# Editing a minibinder against a DUF2508 domain-containing protein

The target was a DUF2508 domain-containing protein from Eubacteriales, possibly a single domain of it.

Target sequence: MDYLAWGEEYLLEADRLRARVRLLRCQAASFAEGSEADKLEERAQLLYSMYLDCLHVGNHLMRCGRLR

Starting minibinder: SDREEAIRLAEEIIEEGRKNPGRVSKSLEEKVDKLVEALERIMSMPEFSGFPFKINIEGFLELLRDGDVSIFELVLKQLKRGPKDAKEAAAAQ

Backbone model:
Amino acid sequence: MDYLAWGEEYLLEADRLRARVRLLRCQAASFAEGSEADKLEERAQLLYSMYLDCLHVGNHLMRCGRLR
Amino acid sequence: SDREEAIRLAEEIIEEGRKNPGRVSKSLEEKVDKLVEALERIMSMPEFSGFPFKINIEGFLELLRDGDVSIFELVLKQLKRGPKDAKEAAAAQ
Repeated sequence: MDYLAWGEEYLLEADRLRARVRLLRCQAASFAEGSEADKLEERAQLLYSMYLDCLHVGNHLMRCGRLR
Repeated sequence: SDREEAIRLAEEIIEEGRKNPGRVSKSLEEKVDKLVEALERIMSMPEFSGFPFKINIEGFLELLRDGDVSIFELVLKQLKRGPKDAKEAAAAQ
């Protein structure tokens, strides 16, 4: 089974999500404290949790591929 | 089946998201809702047990608002690989 390729797809998506989280947090830092910064941080937190999920799946699949 | 439904929904979401990047219509939200429900049913199946795919509808919608369909492309590829691959991945944890 092609677990390394499968895991790499998840790790690529994790990288995309991480980049998006960084962008949202940079944008939040450009506002004074308030509802705009809070909304951007909420969005960043949602994507960060998805990033962690993709990272976990990707790392798990990479381990599967290395055991074979 | 739930798997076939999820595949169809993911394909529709990807197509609409590419055609209208960043626009999340009520129809598109409903498709994401239905996709999440189908994925939850799939993840409850014994052959998909332990599949580390947590579903976050608000996160999915946020990505669509950013014009990004890549997470849905990944879901689609995973669904097309089928339960044997999912079960093998879960068993190797």

All structures and binding outcomes here are computer predictions, not measurements.

## Variant 1: Lys54Leu

Lys54Leu gave a better predicted binder and became the current lead. From its loop in the binder, the lysine had packed only against target Asp53. Leucine kept that contact and added target Tyr10, Met50 and Cys54, a largely nonpolar patch that probably suited a branched hydrocarbon better than a charged amine. Nearby, the backbone of binder Gly50 gained a hydrogen bond to target His60.

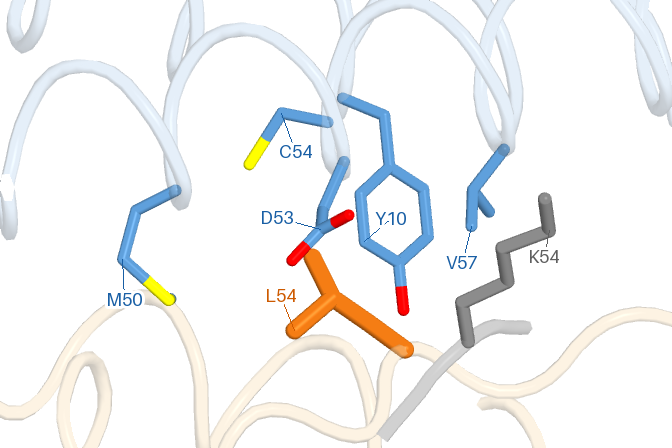
Lys54Leu beside target Tyr10, Met50, Asp53, Cys54 and Val57, with the old binder laid onto the new pose (old side chain gray, new one orange, target residues blue). These views use one predicted model apiece and draw its polar contacts as dashes; the text follows the consensus of the predictions, so the two can differ.

## Variant 2: Pro52Gly

Pro52Gly made a poorer predicted binder than the current lead. In the same binder loop, the proline ring had rested on target Val57, His60 and Leu61, whereas glycine only grazed Val57. Binder Phe51 also lost target Tyr3, and binder Leu54 lost target Tyr10. Proline likely supplied both a packing surface and the stiffness to position its neighbours.

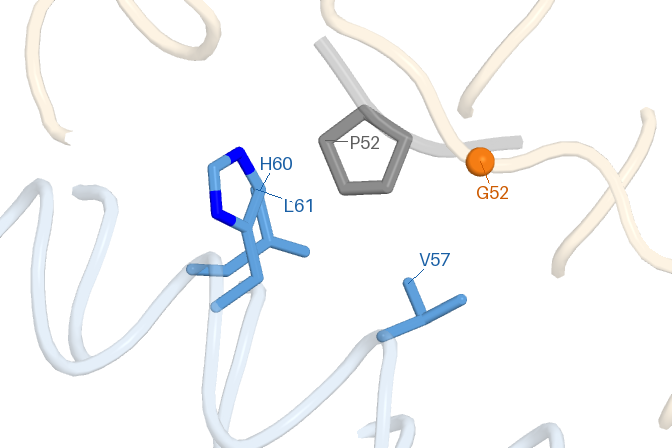
Pro52Gly with target Val57, His60 and Leu61.

## Variant 3: Lys77Glu

With Lys77Glu, in the binder's fourth helix, the design was a better predicted binder and took over as the current lead. The lysine had formed a salt bridge with target Glu9; glutamate gave this up and lay against target Trp6. Packing on the indole may have been worth more than an exposed ion pair, whose partners are already well solvated by water.

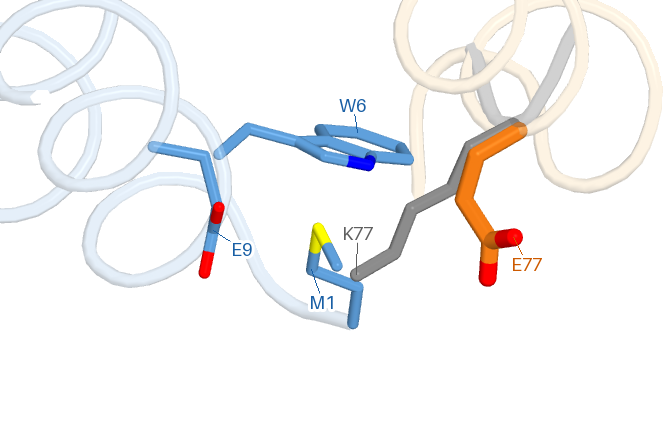
Lys77Glu with target Met1, Trp6 and Glu9.

## Variant 4: Ser70Asn, Ile71Val, Gln78Leu

Ser70Asn, Ile71Val and Gln78Leu, all in the binder's fourth helix, together yielded a poorer predicted binder. Asparagine, like serine, only brushed target Glu13 and Arg16. The shorter valine traded target Tyr10 for Met50, while leucine kept target Trp6 but lost glutamine's packing and hydrogen bond with Tyr10. A looser hold on that tyrosine was a plausible cause, though no edit was isolated.

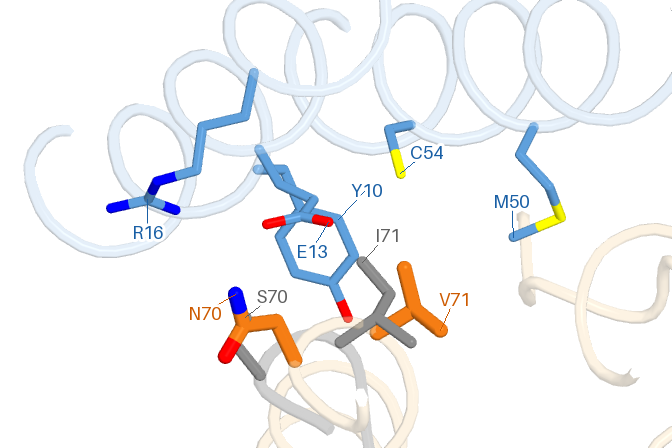
Ile71Val and Ser70Asn with target Tyr10, Glu13, Arg16, Met50 and Cys54.

## Variant 5: Pro52Asn, Gln78Glu, Pro83Arg

The combination of Pro52Asn, Gln78Glu and Pro83Arg was a far poorer predicted binder. It could not be placed reliably on the target, so its contacts were unknown. Binder Pro83, in the fifth helix, had made no lasting contact. The other edits removed the ring lying on target Val57, His60 and Leu61 and charged the residue beside target Trp6 and Tyr10; either could have hurt.

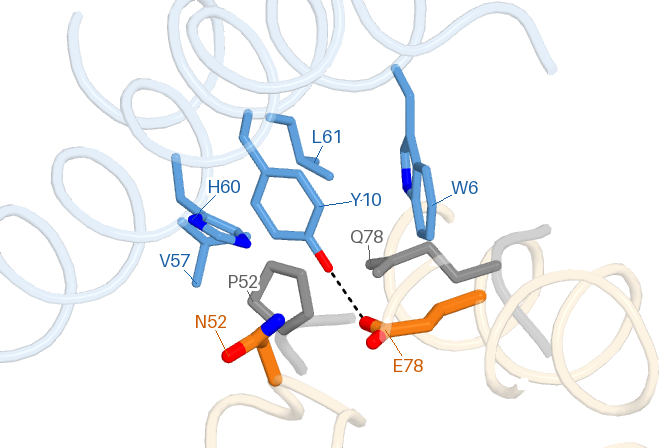
Gln78Glu and Pro52Asn with target Trp6, Tyr10, Val57, His60 and Leu61.

## Variant 6: Leu54Phe, Leu74Ile, Lys84Ala

Leu54Phe, Leu74Ile and Lys84Ala produced a poorer predicted binder. Phenylalanine kept most of leucine's partners and made a backbone hydrogen bond to target Tyr10, but lost target Val57. Binder Asn56 and Phe60 both came off target Met50, perhaps displaced by the larger ring. Ile74 still packed on target Glu9 and Tyr10, and binder position 84 stayed clear of the target, though neither edit could be ruled out.

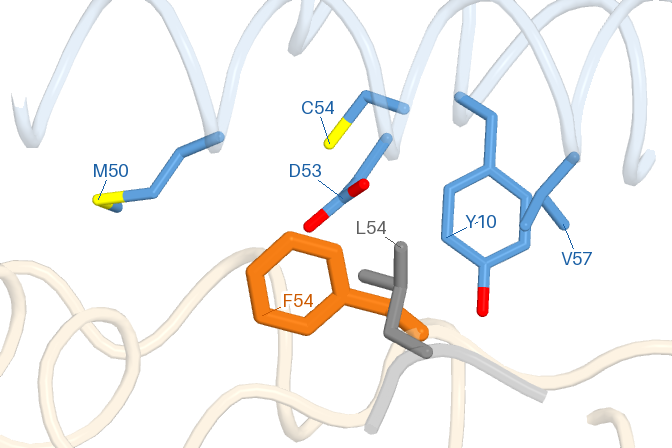
Leu54Phe with target Tyr10, Met50, Asp53, Cys54 and Val57.

## Variant 7: Ala90Leu

Ala90Leu, in the binder's fifth helix, left the design a poorer predicted binder. Neither side chain touched the target consistently. Binder Pro52 lost its packing on target Leu61, but the contacts did not show how the edit led to this.

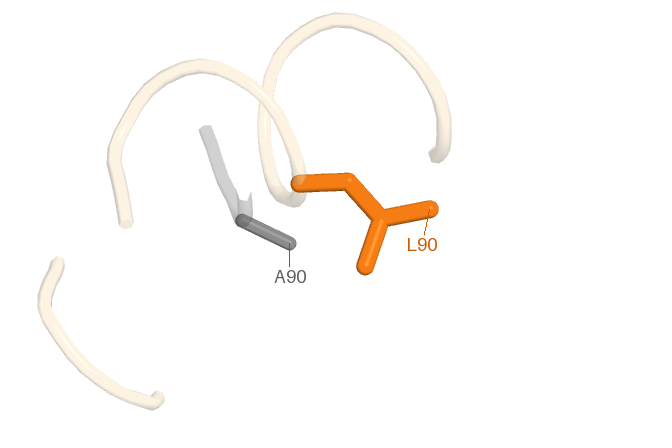
Ala90Leu, with no target residue near enough to draw.

## Variant 8: Phe53Ala, Ala92Val

Pairing Phe53Ala with Ala92Val gave a poorer predicted binder. Valine, in the binder's fifth helix, newly reached target Cys64 and Leu67. The phenylalanine had only skimmed target Val57, yet in this variant its loop neighbours Phe51, Pro52 and Leu54 lost target Tyr3, Leu61 and Met50, respectively. The ring may have braced the loop, although the valine could also have shifted the pose.

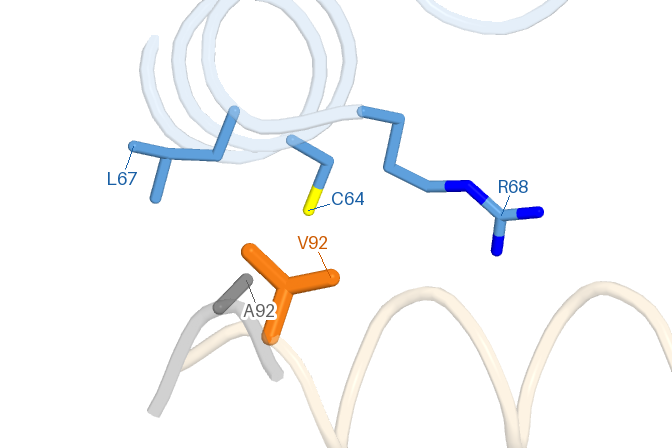
Ala92Val with target Cys64, Leu67 and Arg68.

## Variant 9: Lys87Glu, Ala90Leu, Ala91Glu

Lys87Glu, Ala90Leu and Ala91Glu made a better predicted binder, and all were carried forward in the current lead. None of these positions in the binder's fifth helix held a steady target contact before or after, so contacts did not explain the gain. Since Ala90Leu alone had been unfavourable, the glutamates probably mattered, perhaps by making the helix more acidic.

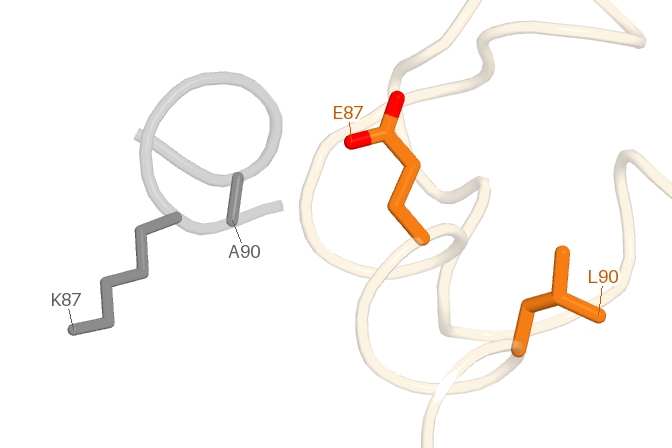
Ala90Leu and Lys87Glu, with the old binder laid onto the new pose and no target residue near enough to draw.

## Variant 10: Phe53Trp, Asp68Lys

Phe53Trp with Asp68Lys was a far poorer predicted binder. Binder Asp68, in the loop before the fourth helix, had formed a salt bridge with target Arg16 despite lying near target Glu13. Lysine removed both the bridge and the like-charge pairing, making no stable contact. Tryptophan found no partner either, and binder Phe51 moved from target Tyr3 and Trp6 to His60. The charge reversal, the disturbed loop or both may have been responsible.

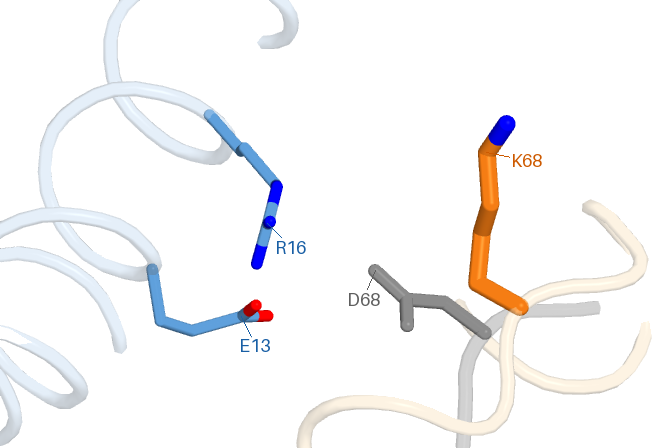
Asp68Lys with target Glu13 and Arg16.

## Variant 11: Met45Lys

A poorer predicted binder resulted from Met45Lys. This binder loop position had no regular target contact with either residue, but binder Gly50 lost its backbone hydrogen bond to target His60, and binder Pro52 left target Val57 and His60. Methionine may have supported the binding loop from behind, a job poorly suited to a charged side chain.

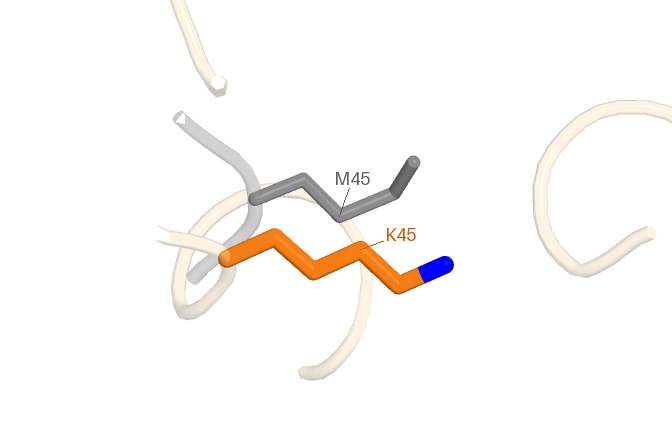
Met45Lys, with the old binder laid onto the new pose and no target residue near enough to draw.

## Variant 12: Ala10Phe, Val75Ile

Ala10Phe and Val75Ile together gave a better predicted binder, which became the current lead. Position 10, in the binder's first helix, stayed off the target, and Ile75 in the fourth only grazed target Tyr10, as valine had. Elsewhere, the backbone of binder Leu54 gained a hydrogen bond to Tyr10, and binder Ser70 and Ile71 engaged target Glu13, while binder Gly50 lost its bond to target His60. The larger side chains may have adjusted the binder's internal packing.

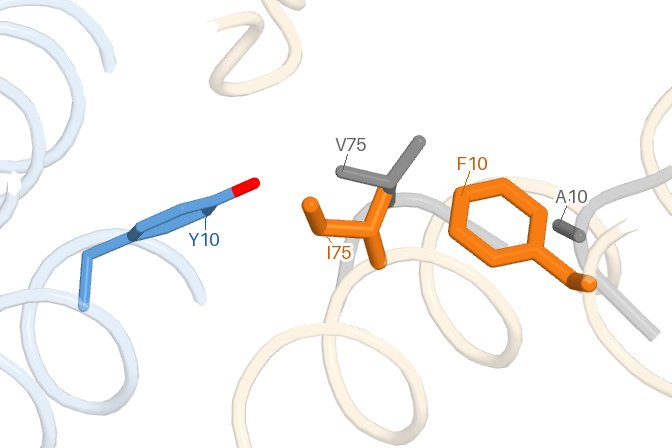
Val75Ile and Ala10Phe with target Tyr10.

## Variant 13: Ile75Val, Glu77Lys

Ile75Val and Glu77Lys, which restored starting residues in the binder's fourth helix, made a far poorer predicted binder. Lysine regained the salt bridge to target Glu9 at the expense of packing on target Trp6, which binder Leu74 lost too. Valine packed on target Tyr10, but binder Ile71 left that ring and binder Leu54 lost its backbone bond to it. This fitted the preference for Glu77 in variant 3, without separating the edits.

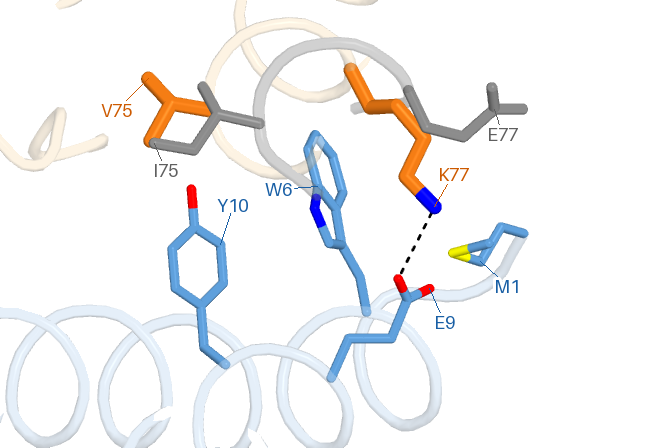
Glu77Lys and Ile75Val with target Met1, Trp6, Glu9 and Tyr10.

## Variant 14: Lys34Arg

Lys34Arg was about as good a predicted binder as the current lead, which stayed in place. The swap preserved a positive charge in the binder's second helix, where neither residue engaged the target. Binder Leu90 picked up packing on target Tyr3, with no evident benefit.

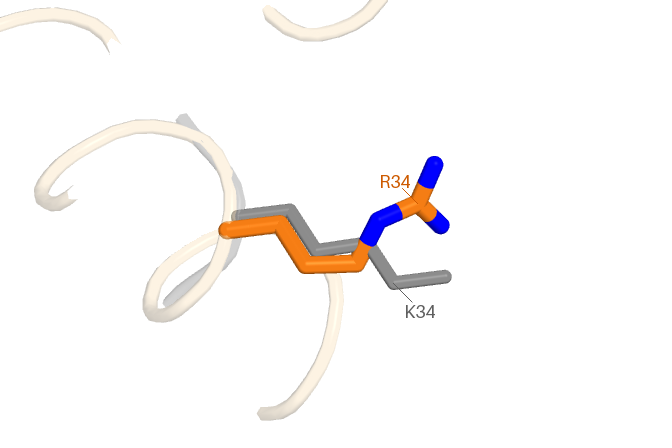
Lys34Arg, with no target residue near enough to draw.

## Variant 15: Gly50Leu, Asn56Val, Phe60Gln

With Gly50Leu, Asn56Val and Phe60Gln, the design became a far poorer predicted binder, and its pose was too uncertain to read. In the binder loop, Gly50 had sat lightly against target Tyr3, His60, Leu61, Cys64 and Arg68, where leucine might not fit. Valine could not supply Asn56's side-chain hydrogen bonding, in a position that had bonded to target Ser49 and Asp53. In the binder's third helix, glutamine replaced the ring covering target Met50. Any of these could have contributed.

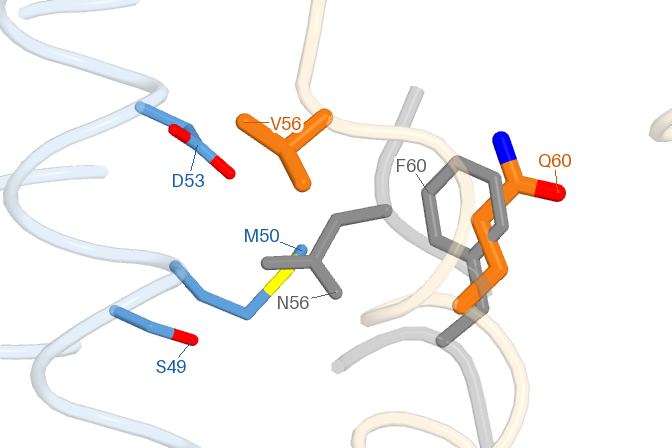
Asn56Val and Phe60Gln with target Ser49, Met50 and Asp53, the variant laid onto the earlier design's pose.

## Variant 16: Ser44Lys

Ser44Lys, in the binder's second helix, yielded a poorer predicted binder. Neither residue made a lasting target contact. Binder Phe51 left target Leu61, and the hydrogen bonds from binder Leu54 to target Tyr10 and binder Ser70 to target Glu13 disappeared. The effect seemed indirect, and its route was unclear.

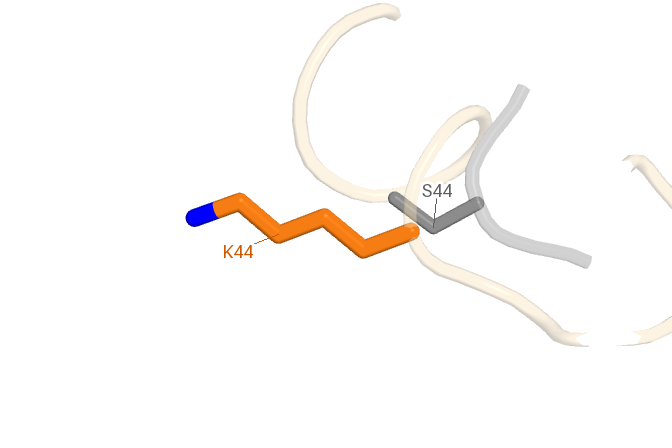
Ser44Lys, with no target residue near enough to draw.

## Variant 17: Asp66Gln, Ala89Arg

Asp66Gln and Ala89Arg resulted in a far poorer predicted binder. From the binder's third helix, aspartate had formed salt bridges with target Arg20 and Arg43; neutral glutamine managed only a hydrogen bond to Arg20, although binder Asp68 now paired with that arginine. In the fifth helix, Arg89 lost alanine's packing on target Met1 and Asp2. Removing an acid from between arginines was a likely cost, but its share was unknown.

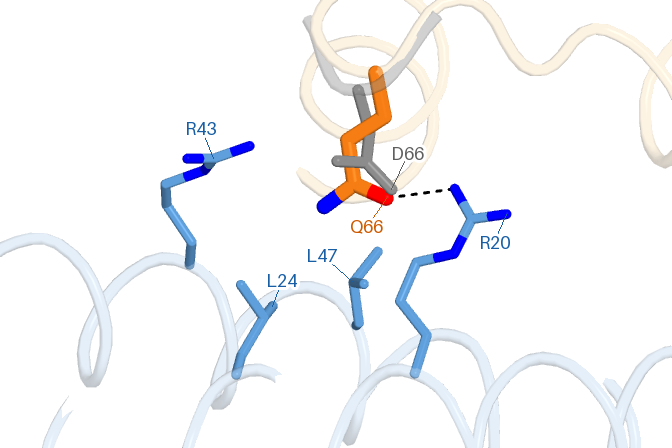
Asp66Gln with target Arg20, Leu24, Arg43 and Leu47.

## Variant 18: Ala92Leu

Ala92Leu gave a poorer predicted binder. Near the binder's C terminus, leucine reached target Tyr3 and Cys64, where alanine had had no steady contact. However, binder Phe51 lost target Tyr3 and Leu61, and binder Leu54 lost its backbone bond to target Tyr10. As with valine in variant 8, added bulk here may have competed with the loop for the same surface.

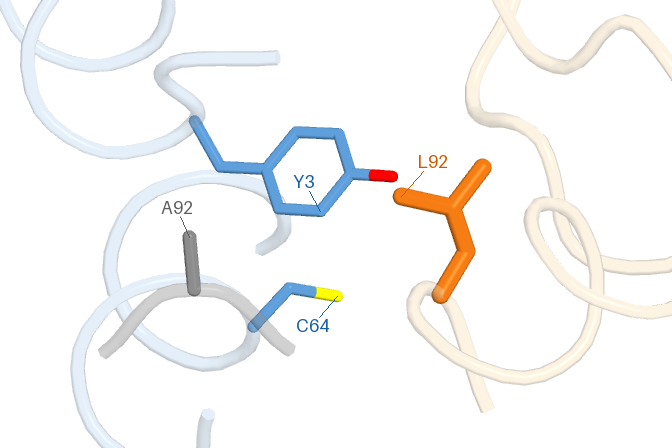
Ala92Leu with target Tyr3 and Cys64, the old binder laid onto the new pose.

## Variant 19: Gly50Pro, Pro83Val, Leu90Ile

Gly50Pro, Pro83Val and Leu90Ile made a far poorer predicted binder. The backbone of Pro50 hydrogen-bonded to target His60, but binder Phe51 and Pro52 both lost target Leu61, suggesting that proline constrained the loop unhelpfully. In the binder's fifth helix, Val83 lost a glancing contact with target Tyr3, and Ile90 lost leucine's packing on target Arg68. The individual effects could not be separated.

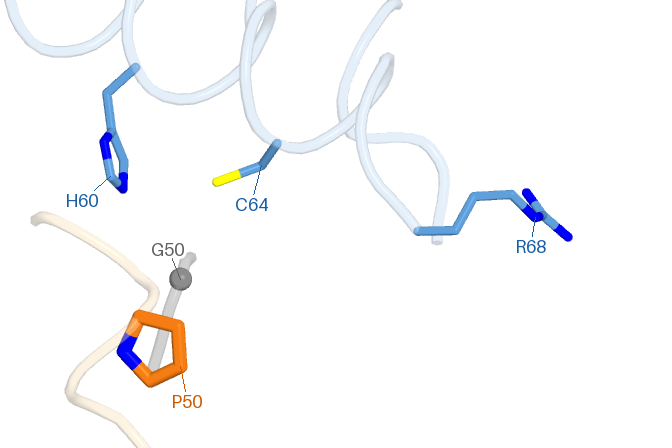
Gly50Pro with target His60, Cys64 and Arg68.

## The final design

The best design was variant 12, a far better predicted binder than the start, with a confidently modelled interface. It carried Ala10Phe, Lys54Leu, Val75Ile, Lys77Glu, Lys87Glu, Ala90Leu and Ala91Glu.

Final sequence: SDREEAIRLFEEIIEEGRKNPGRVSKSLEEKVDKLVEALERIMSMPEFSGFPFLINIEGFLELLRDGDVSIFELILEQLKRGPKDAEEALEAQ

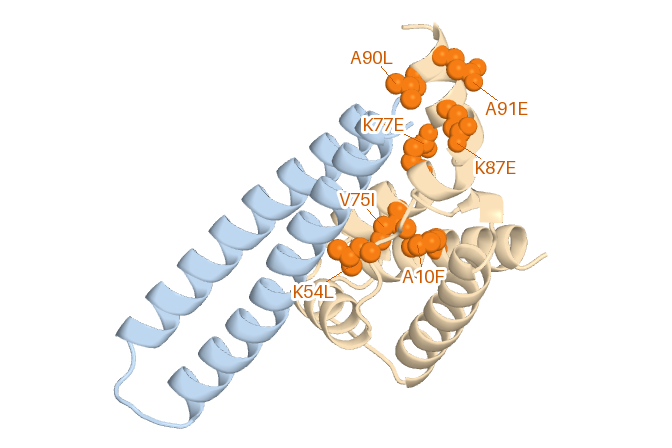
The final complex, with the target pale blue, the binder pale orange and side chains that differ from the start as orange spheres.

## What this target wants from a binder

The predictions favoured a binder loop fitted closely to the target's nonpolar surface: Phe51 on target Tyr3, Trp6 and Leu61, Pro52 on target His60 and Leu61, and a medium-sized aliphatic Leu54 among target Tyr10, Met50 and Cys54. Binder Asn56 supplied hydrogen bonds to target Ser49 and Asp53, while binder Phe60 and Leu63 covered target Met50.

Along the target's Trp6 and Tyr10, the preferred binder offered aliphatic Ile71 and Leu74, a hydrogen-bonding Gln78, and glutamate rather than lysine at 77. Acids faced the target's arginines: binder Glu62 and Asp66 at Arg43, Asp66 at Arg20, Asp68 at Arg16, and Glu87 at Arg68. The evidence for many of these came from contacts and combined edits, with positions 52, 54 and 77 tested alone.

The predictions argued against glycine at binder position 52, added bulk at 92, and lysine at 44 or 45. Less directly, they disfavoured replacing binder Gly50 or Phe53, or removing the acids at 66 and 68. New contacts at the edge did not pay when the central loop lost its own.